Designing a nanobody against a Flavobacterium DUF4248 domain-containing protein

The target is a DUF4248 domain-containing protein from Flavobacterium.

Target sequence: MNTQEMELQTLPYSVNKKKLTALYVASGMTERQIRDGINTIIADNRKLPSDKPVNVQNIWNCEFMEFVDTYGLPKGYKK

Starting nanobody, numbered sequentially rather than by an antibody scheme: QVQLQESGGGLVQPGGSLRLSCAASGTSISDYNYGWYRQAPGKERELVASIFAGGSKIYAESVEGRFTISRDNVKNTLYLQMNSLKPEDTAMYYCRDGYHSSWGQGTQVTVSS

This is the structural model for those sequences.
Amino acid sequence: MNTQEMELQTLPYSVNKKKLTALYVASGMTERQIRDGINTIIADNRKLPSDKPVNVQNIWNCEFMEFVDTYGLPKGYKK
Amino acid sequence: QVQLQESGGGLVQPGGSLRLSCAASGTSISDYNYGWYRQAPGKERELVASIFAGGSKIYAESVEGRFTISRDNVKNTLYLQMNSLKPEDTAMYYCRDGYHSSWGQGTQVTVSS
Repeated sequence: MNTQEMELQTLPYSVNKKKLTALYVASGMTERQIRDGINTIIADNRKLPSDKPVNVQNIWNCEFMEFVDTYGLPKGYKK
Repeated sequence: QVQLQESGGGLVQPGGSLRLSCAASGTSISDYNYGWYRQAPGKERELVASIFAGGSKIYAESVEGRFTISRDNVKNTLYLQMNSLKPEDTAMYYCRDGYHSSWGQGTQVTVSS
């Protein structure tokens, strides 16, 4: 079985940035959009300075959920 | 109940400008994340811009530099300033409250000569 045309997968509870990128590139987003989006969400949620790069690799569940809420579910997934 | 009412759409020539408004009731525009989304015929609904509770903003690549999301906490209203409009911006535009997962009815933007 190489695809699940009629069956949606449940979102993972947590993702790192590499996995997030893989999920959303498959949905047609550019890596720049994904990176900028998740970094903005992290910075807003953790109240990080706007003039510093976001270097953390971990994504809290609430930040991942906010990304999903903002951009929609990745292709083939359900909540 | 949360209600969102979009307005400000219309017919405009390429290169023109429009400002969309989304009046919110039953919720506070400053307390949650809000966004503008659009859907063109035959396409999926896509993000245009979001503003987060902390004030951070995200834009779709296709509108970056041309569109500005903002909010007026006194009027409890979300805005989308749309400049340098192109035919590919033609779509129904929706306001969304991210916490309540509430959508407005939409306002049509048509960019055509």

All structures here are predictions, and every judgment of binding is computed from them, not measured.

The first variant is N33Q+G54R. In the nanobody's CDR1, N33 hydrogen-bonds to target E66, and in CDR2 the backbone of G54 hydrogen-bonds to target D44. The pair is predicted to strengthen binding and becomes the best design so far. R54 keeps the backbone bond and lays its side chain against target D44 and K47, despite the lysine's like charge. Q33 only grazes target E66, D69 and T70. Elsewhere, binder F52 gains contact with target T40, and binder R96 loses its salt bridge to target D69. Arginine's added contact may explain the gain, but neither substitution is tested alone.

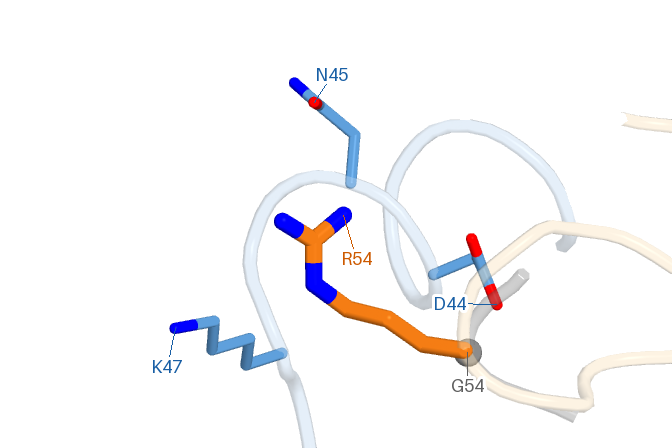
G54R beside target D44, N45 and K47, with the old side chain in gray, the new one in orange and target residues in blue. In every panel, a dashed line is a polar contact in that particular model; the text follows the consensus of the predictions, so the two can differ.

R54F+R96N replaces the arginine lying against target D44 and K47, along with the CDR3 arginine that hydrogen-bonds to the backbone of target D69. Predicted binding is much weaker. No reliable complex emerges, so new contacts cannot be read. Removing two positive charges opposite an acidic surface is a plausible cause.

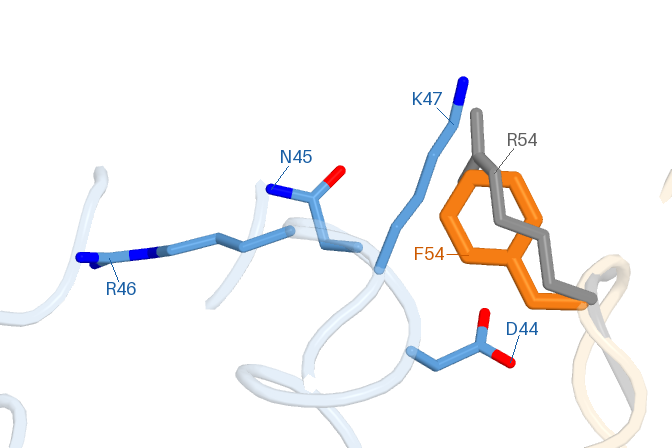
R54F laid onto the earlier design's pose, near target D44 and K47.

Q33E changes the CDR1 glutamine that lightly touches target E66, D69 and T70. It ranks far worse than the best design so far. E33 sits close to target E66, and binder G55 loses its backbone hydrogen bond to target D44. Since glutamate and glutamine have nearly the same shape, charge repulsion is the likely reason.

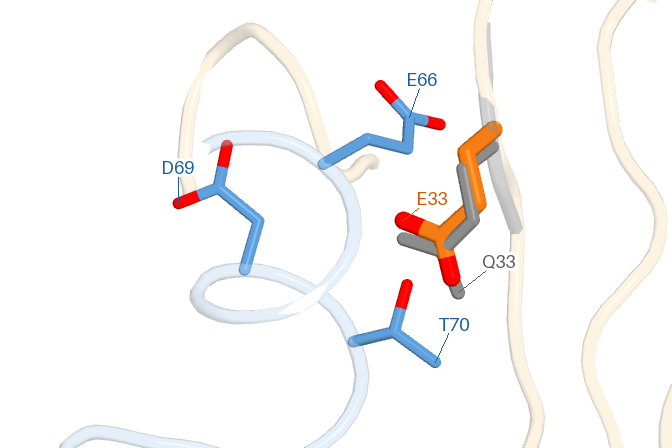
Q33E with target E66, D69 and T70.

In F52Y+K57T, both substitutions fall in CDR2. F52 rests against target T40, I41, D44 and E66, while K57 just brushes T40. The variant is predicted to bind far worse, and its placement on the target is uncertain. Tyrosine's extra hydroxyl may fit poorly where the phenyl ring sits, although K57T could also contribute.

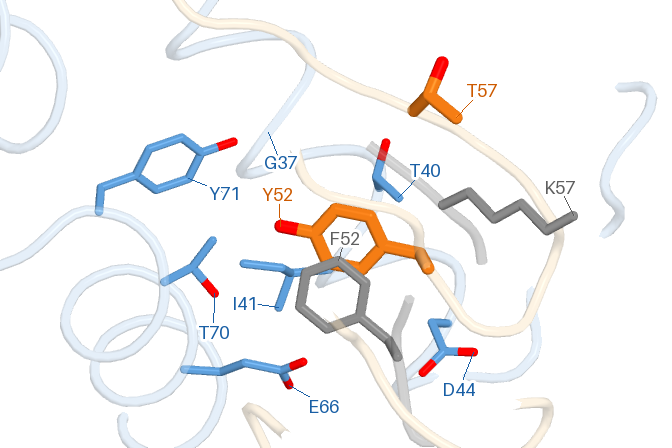
F52Y+K57T with target residues including T40, I41, D44 and E66.

I58N puts an amide in place of the CDR2 isoleucine that contacts target G37, T40 and Y71. This is predicted to weaken binding greatly, leaving no dependable model of the complex. A glycine in a helix leaves a shallow hollow, and the one at target G37 probably suits a nonpolar partner better than a polar one.

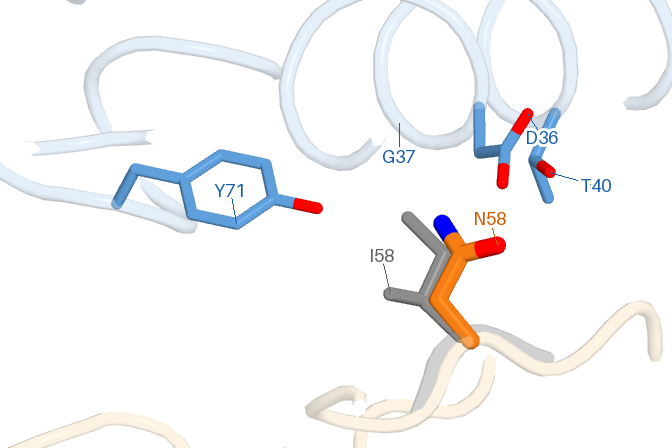
I58N overlaid on the earlier pose, with target D36, G37, T40 and Y71.

F52L+R54Y exchanges the ring over target T40, I41, D44 and E66 for leucine, and the arginine beside target D44 and K47 for tyrosine. The pair ranks far worse. With no trustworthy binding geometry, the cost of a smaller side chain at 52 cannot be separated from that of losing arginine at 54.

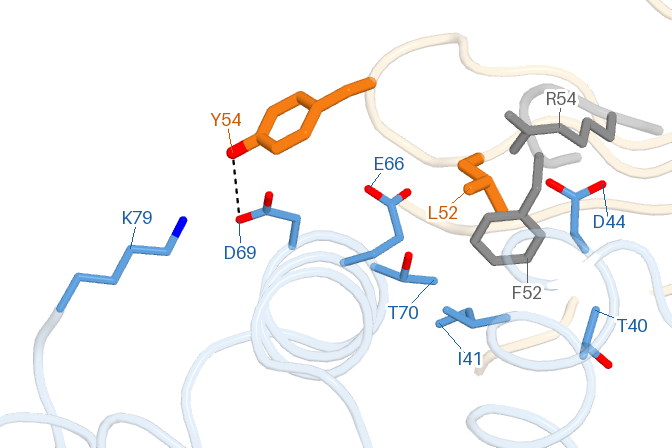
F52L+R54Y with target residues including T40, I41, D44 and E66.

Q33T+F52L combines the same leucine with a change to the glutamine skimming target E66, D69 and T70. Predicted binding is about the same, and neither substitution is carried forward. L52 still contacts target T40, I41 and D44 but no longer E66, which now hydrogen-bonds to binder T33. Binder R96 regains its salt bridge to target D69. These polar gains may offset the loss of the ring.

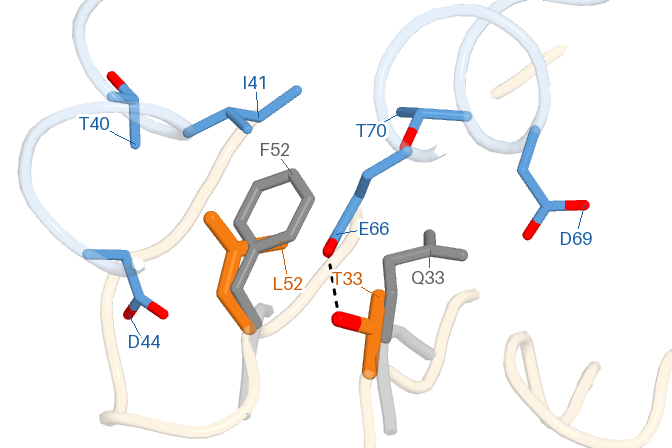
Q33T+F52L with target T40, I41, D44, E66, D69 and T70.

I58S places serine where isoleucine meets target G37, T40 and Y71. It is predicted to be very harmful, and the nanobody cannot be placed with confidence. As with asparagine, the likely problem is the loss of nonpolar cover for this patch.

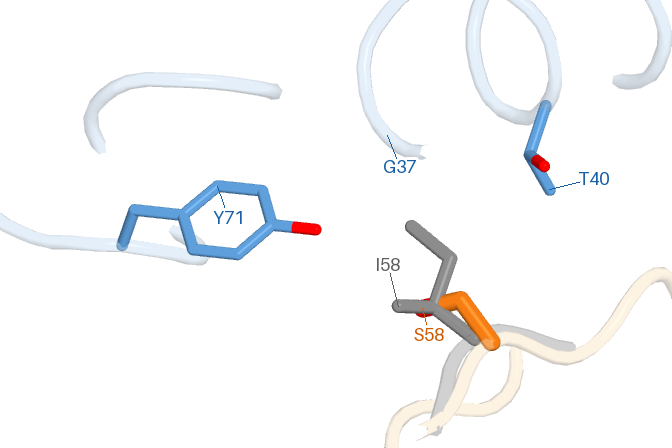
I58S superimposed on the earlier pose, with target G37, T40 and Y71.

R54Y+S56N alters two CDR2 residues that hold target D44. R54 bonds to it through the backbone and also touches target K47, while S56 bonds to it through both backbone and hydroxyl. The variant is predicted to bind much worse, with no credible complex to inspect. Either substitution could disturb the loop's fit around the aspartate.

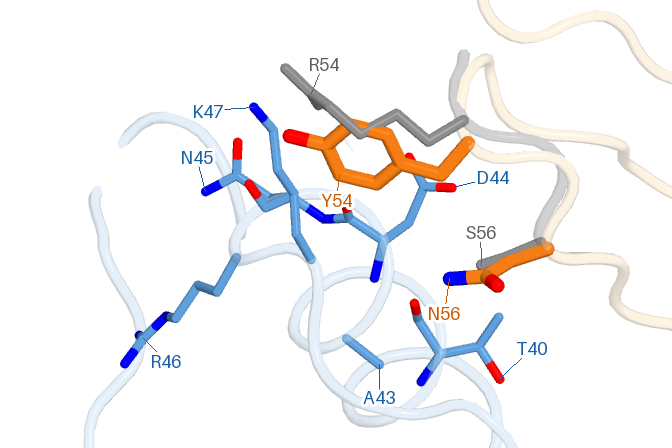
R54Y+S56N laid onto the earlier pose, near target T40, D44 and K47.

I58L swaps the isoleucine on target G37, T40 and Y71 for its isomer. Predicted binding is stronger, and the best design so far becomes N33Q+G54R+I58L. Leucine retains those contacts and also reaches target D36. It is similarly hydrophobic but branches farther from the backbone, which seems to fit this stretch of helix better.

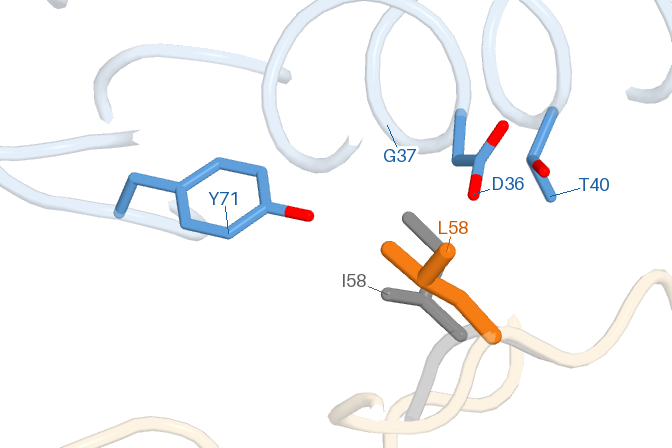
I58L with target D36, G37, T40 and Y71.

R54K+R96Y changes the arginine against target D44 and K47 and the arginine bonded to the backbone of target D69. It ranks worse than the best design so far. K54 preserves the backbone bond and both neighbors, while Y96 lies against D69 and hydrogen-bonds to it. The contacts do not readily explain the decline, though losing a positive charge near D69 may matter.

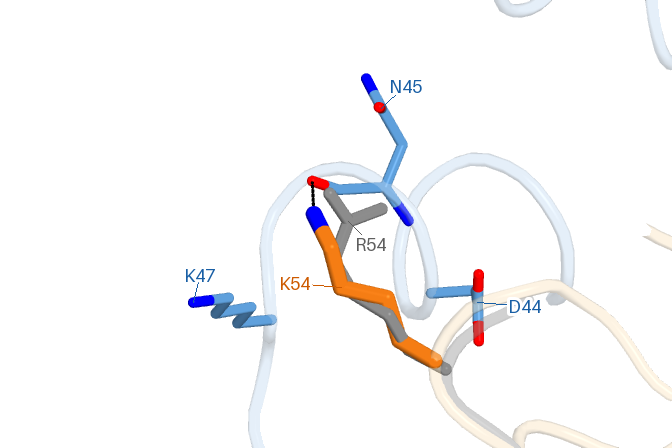
R54K with target D44, N45 and K47.

F52L now appears alone, removing the ring that touches target T40, I41, D44 and E66. It is predicted to weaken binding. Leucine again misses E66, binder G55 loses its bond to target D44, and binder L58 loses contact with target D36. New hydrogen bonds from binder Q33 and E61 to target T70 and T30, respectively, and a salt bridge from binder R96 to target D69 do not compensate. The ring probably seats CDR2 better, and T33 may have masked its loss earlier.

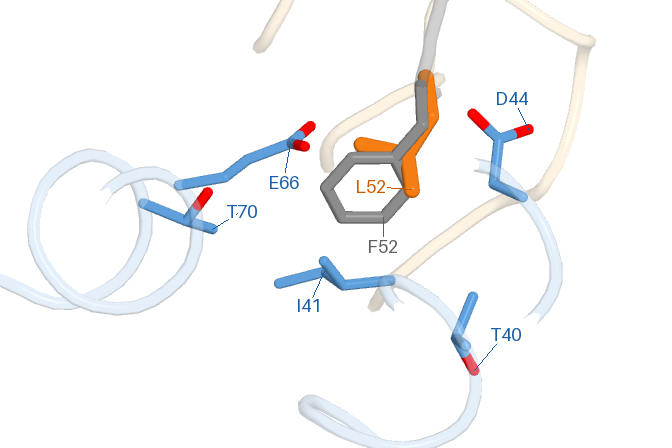
F52L with target T40, I41, D44, E66 and T70.

R54H substitutes histidine for the arginine alongside target D44 and K47. Predicted binding is far weaker, and the bound arrangement is unresolved. Histidine is shorter and mostly neutral, so arginine's reach, its charge or both appear to matter.

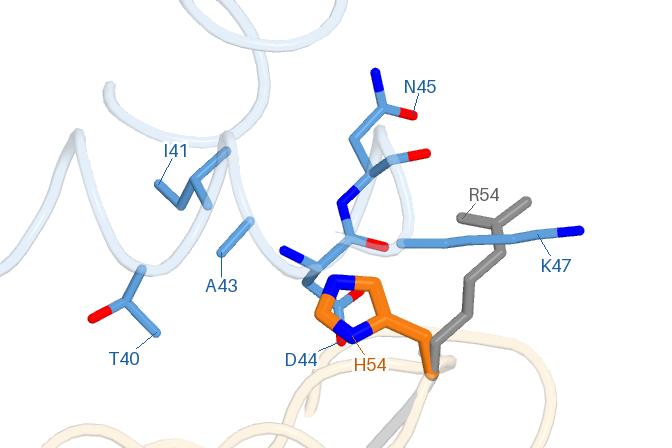
R54H overlaid on the earlier pose, with target residues including D44, N45 and K47.

R54L puts leucine at the same site beside target D44 and K47. It too ranks far worse and yields no convincing complex. Hydrophobic bulk apparently cannot stand in for arginine on this charged surface.

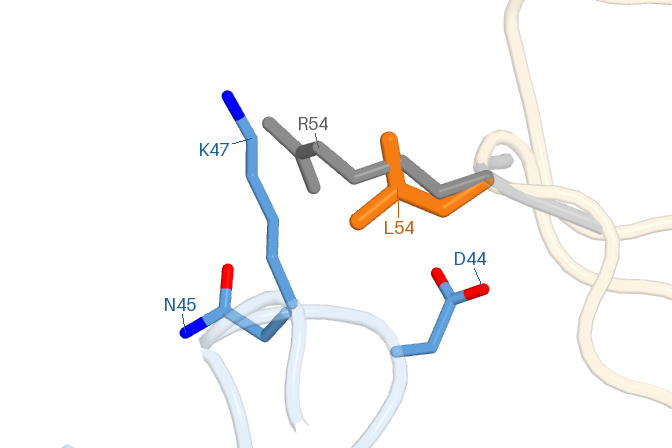
R54L superimposed on the earlier pose, with target D44, N45 and K47.

F52M+R54S introduces a flexible chain where phenylalanine covers target T40, I41, D44 and E66, and a small polar residue where arginine meets target D44 and K47. Together they are predicted to be very harmful. The model is too uncertain to show contacts, but the result agrees with the single substitutions at both positions.

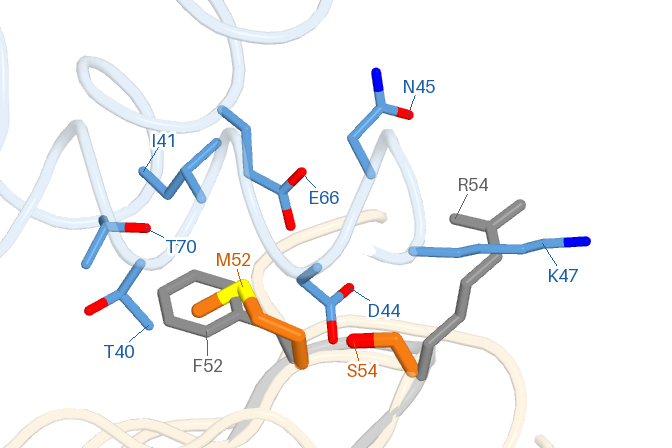
F52M+R54S laid onto the earlier pose, near target T40, I41, D44, K47 and E66.

A53R+G98N enlarges two small residues. A53 in CDR2 makes a backbone hydrogen bond to target D44, and G98 in CDR3 has only glancing contact with target D69. The variant is predicted to bind better, so both substitutions join the best design so far. R53 merely brushes D44, and N98 lightly touches target D69 and T70. Binder Q33 gains a hydrogen bond to T70, while binder E64 loses its salt bridge to target R32. These contacts give no clear explanation. Extra positive charge near an acidic surface may help, but neither substitution can be credited separately.

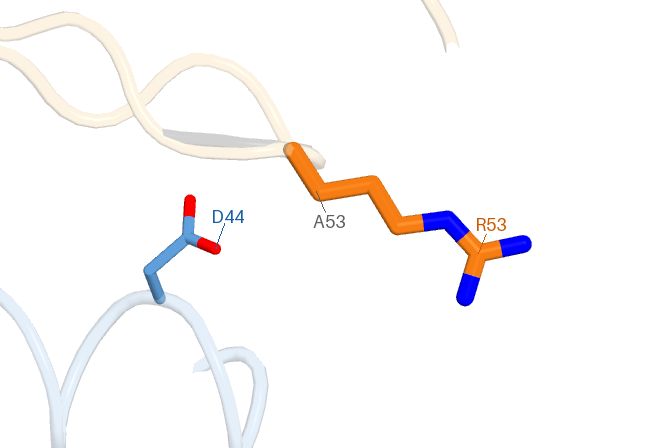
A53R with target D44.

F52W+R54K enlarges the ring that now rests on target T40, I41 and D44, and shortens the basic side chain beside target D44 and K47. The pair is predicted to weaken binding sharply, with no reliable placement. Lysine at 54 allowed a defined complex earlier, which casts suspicion on tryptophan's bulk without isolating it.

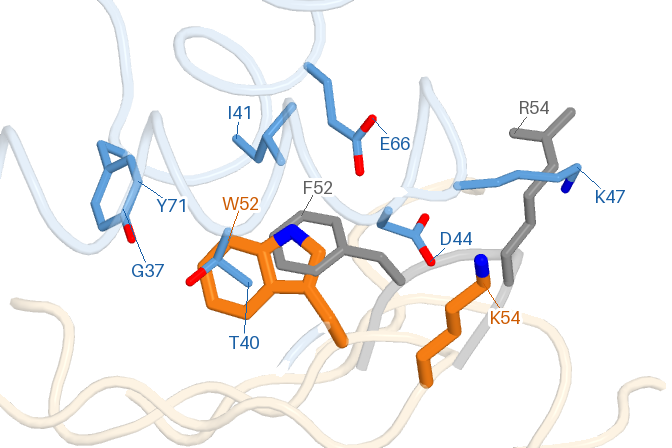
F52W+R54K with target residues including T40, I41, D44 and K47.

R53T+S56A replaces the arginine that grazes target D44 and the serine that bonds to D44 through backbone and hydroxyl. The pair is predicted to be harmless, ranking about the same, and is not kept. T53 stays at the margin of D44, while A56 loses the side-chain bond but retains the backbone bond and close contact. Binder Q33 gains a hydrogen bond to the backbone of target E66. Neither the charge at 53 nor the hydroxyl at 56 seems essential in this setting.

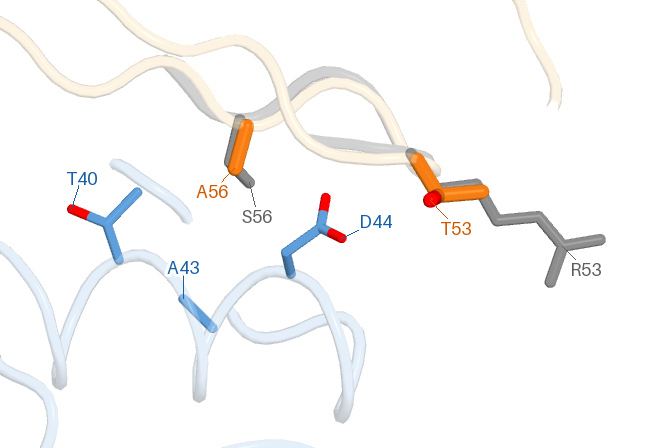
R53T+S56A with target T40, A43 and D44.

The best design overall is N33Q+A53R+G54R+I58L+G98N. It ranks far better than the starting nanobody, and its interface is predicted with confidence.

Final sequence: QVQLQESGGGLVQPGGSLRLSCAASGTSISDYQYGWYRQAPGKERELVASIFRRGSKLYAESVEGRFTISRDNVKNTLYLQMNSLKPEDTAMYYCRDNYHSSWGQGTQVTVSS

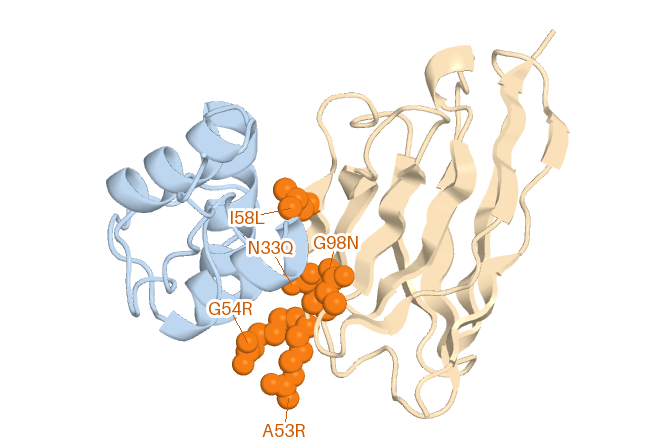
The whole final complex, with the target in pale blue, the binder in pale orange and side chains that differ from the start as orange spheres.

The predictions favor a binder whose CDR2 fits along the target helix from D36 to D44. Backbone groups at binder positions 54, 55 and 56 hydrogen-bond to target D44, and a small residue, serine or alanine, suits 56. Position 52 does best with phenylalanine over target T40 and I41. Position 54 favors arginine, even with target K47 nearby. Position 58 calls for an aliphatic side chain over target G37 and T40, with leucine ahead of isoleucine.

Facing target E66, D69 and T70, the predictions favor a neutral polar residue at binder position 33 and support keeping R96, although it is never changed alone. In the framework, Y37 bonds to the backbone of target T70, L47 contacts target T70 and Y71, and E61 forms a salt bridge with target R32, but no variant tests these positions.

The clearest things to avoid, by these predictions, are a negative charge at binder position 33, a small polar residue at 58, and histidine or leucine at 54. Aromatic residues at 54, and tyrosine, tryptophan or methionine at 52, also look unfavorable, though that evidence comes only from paired substitutions.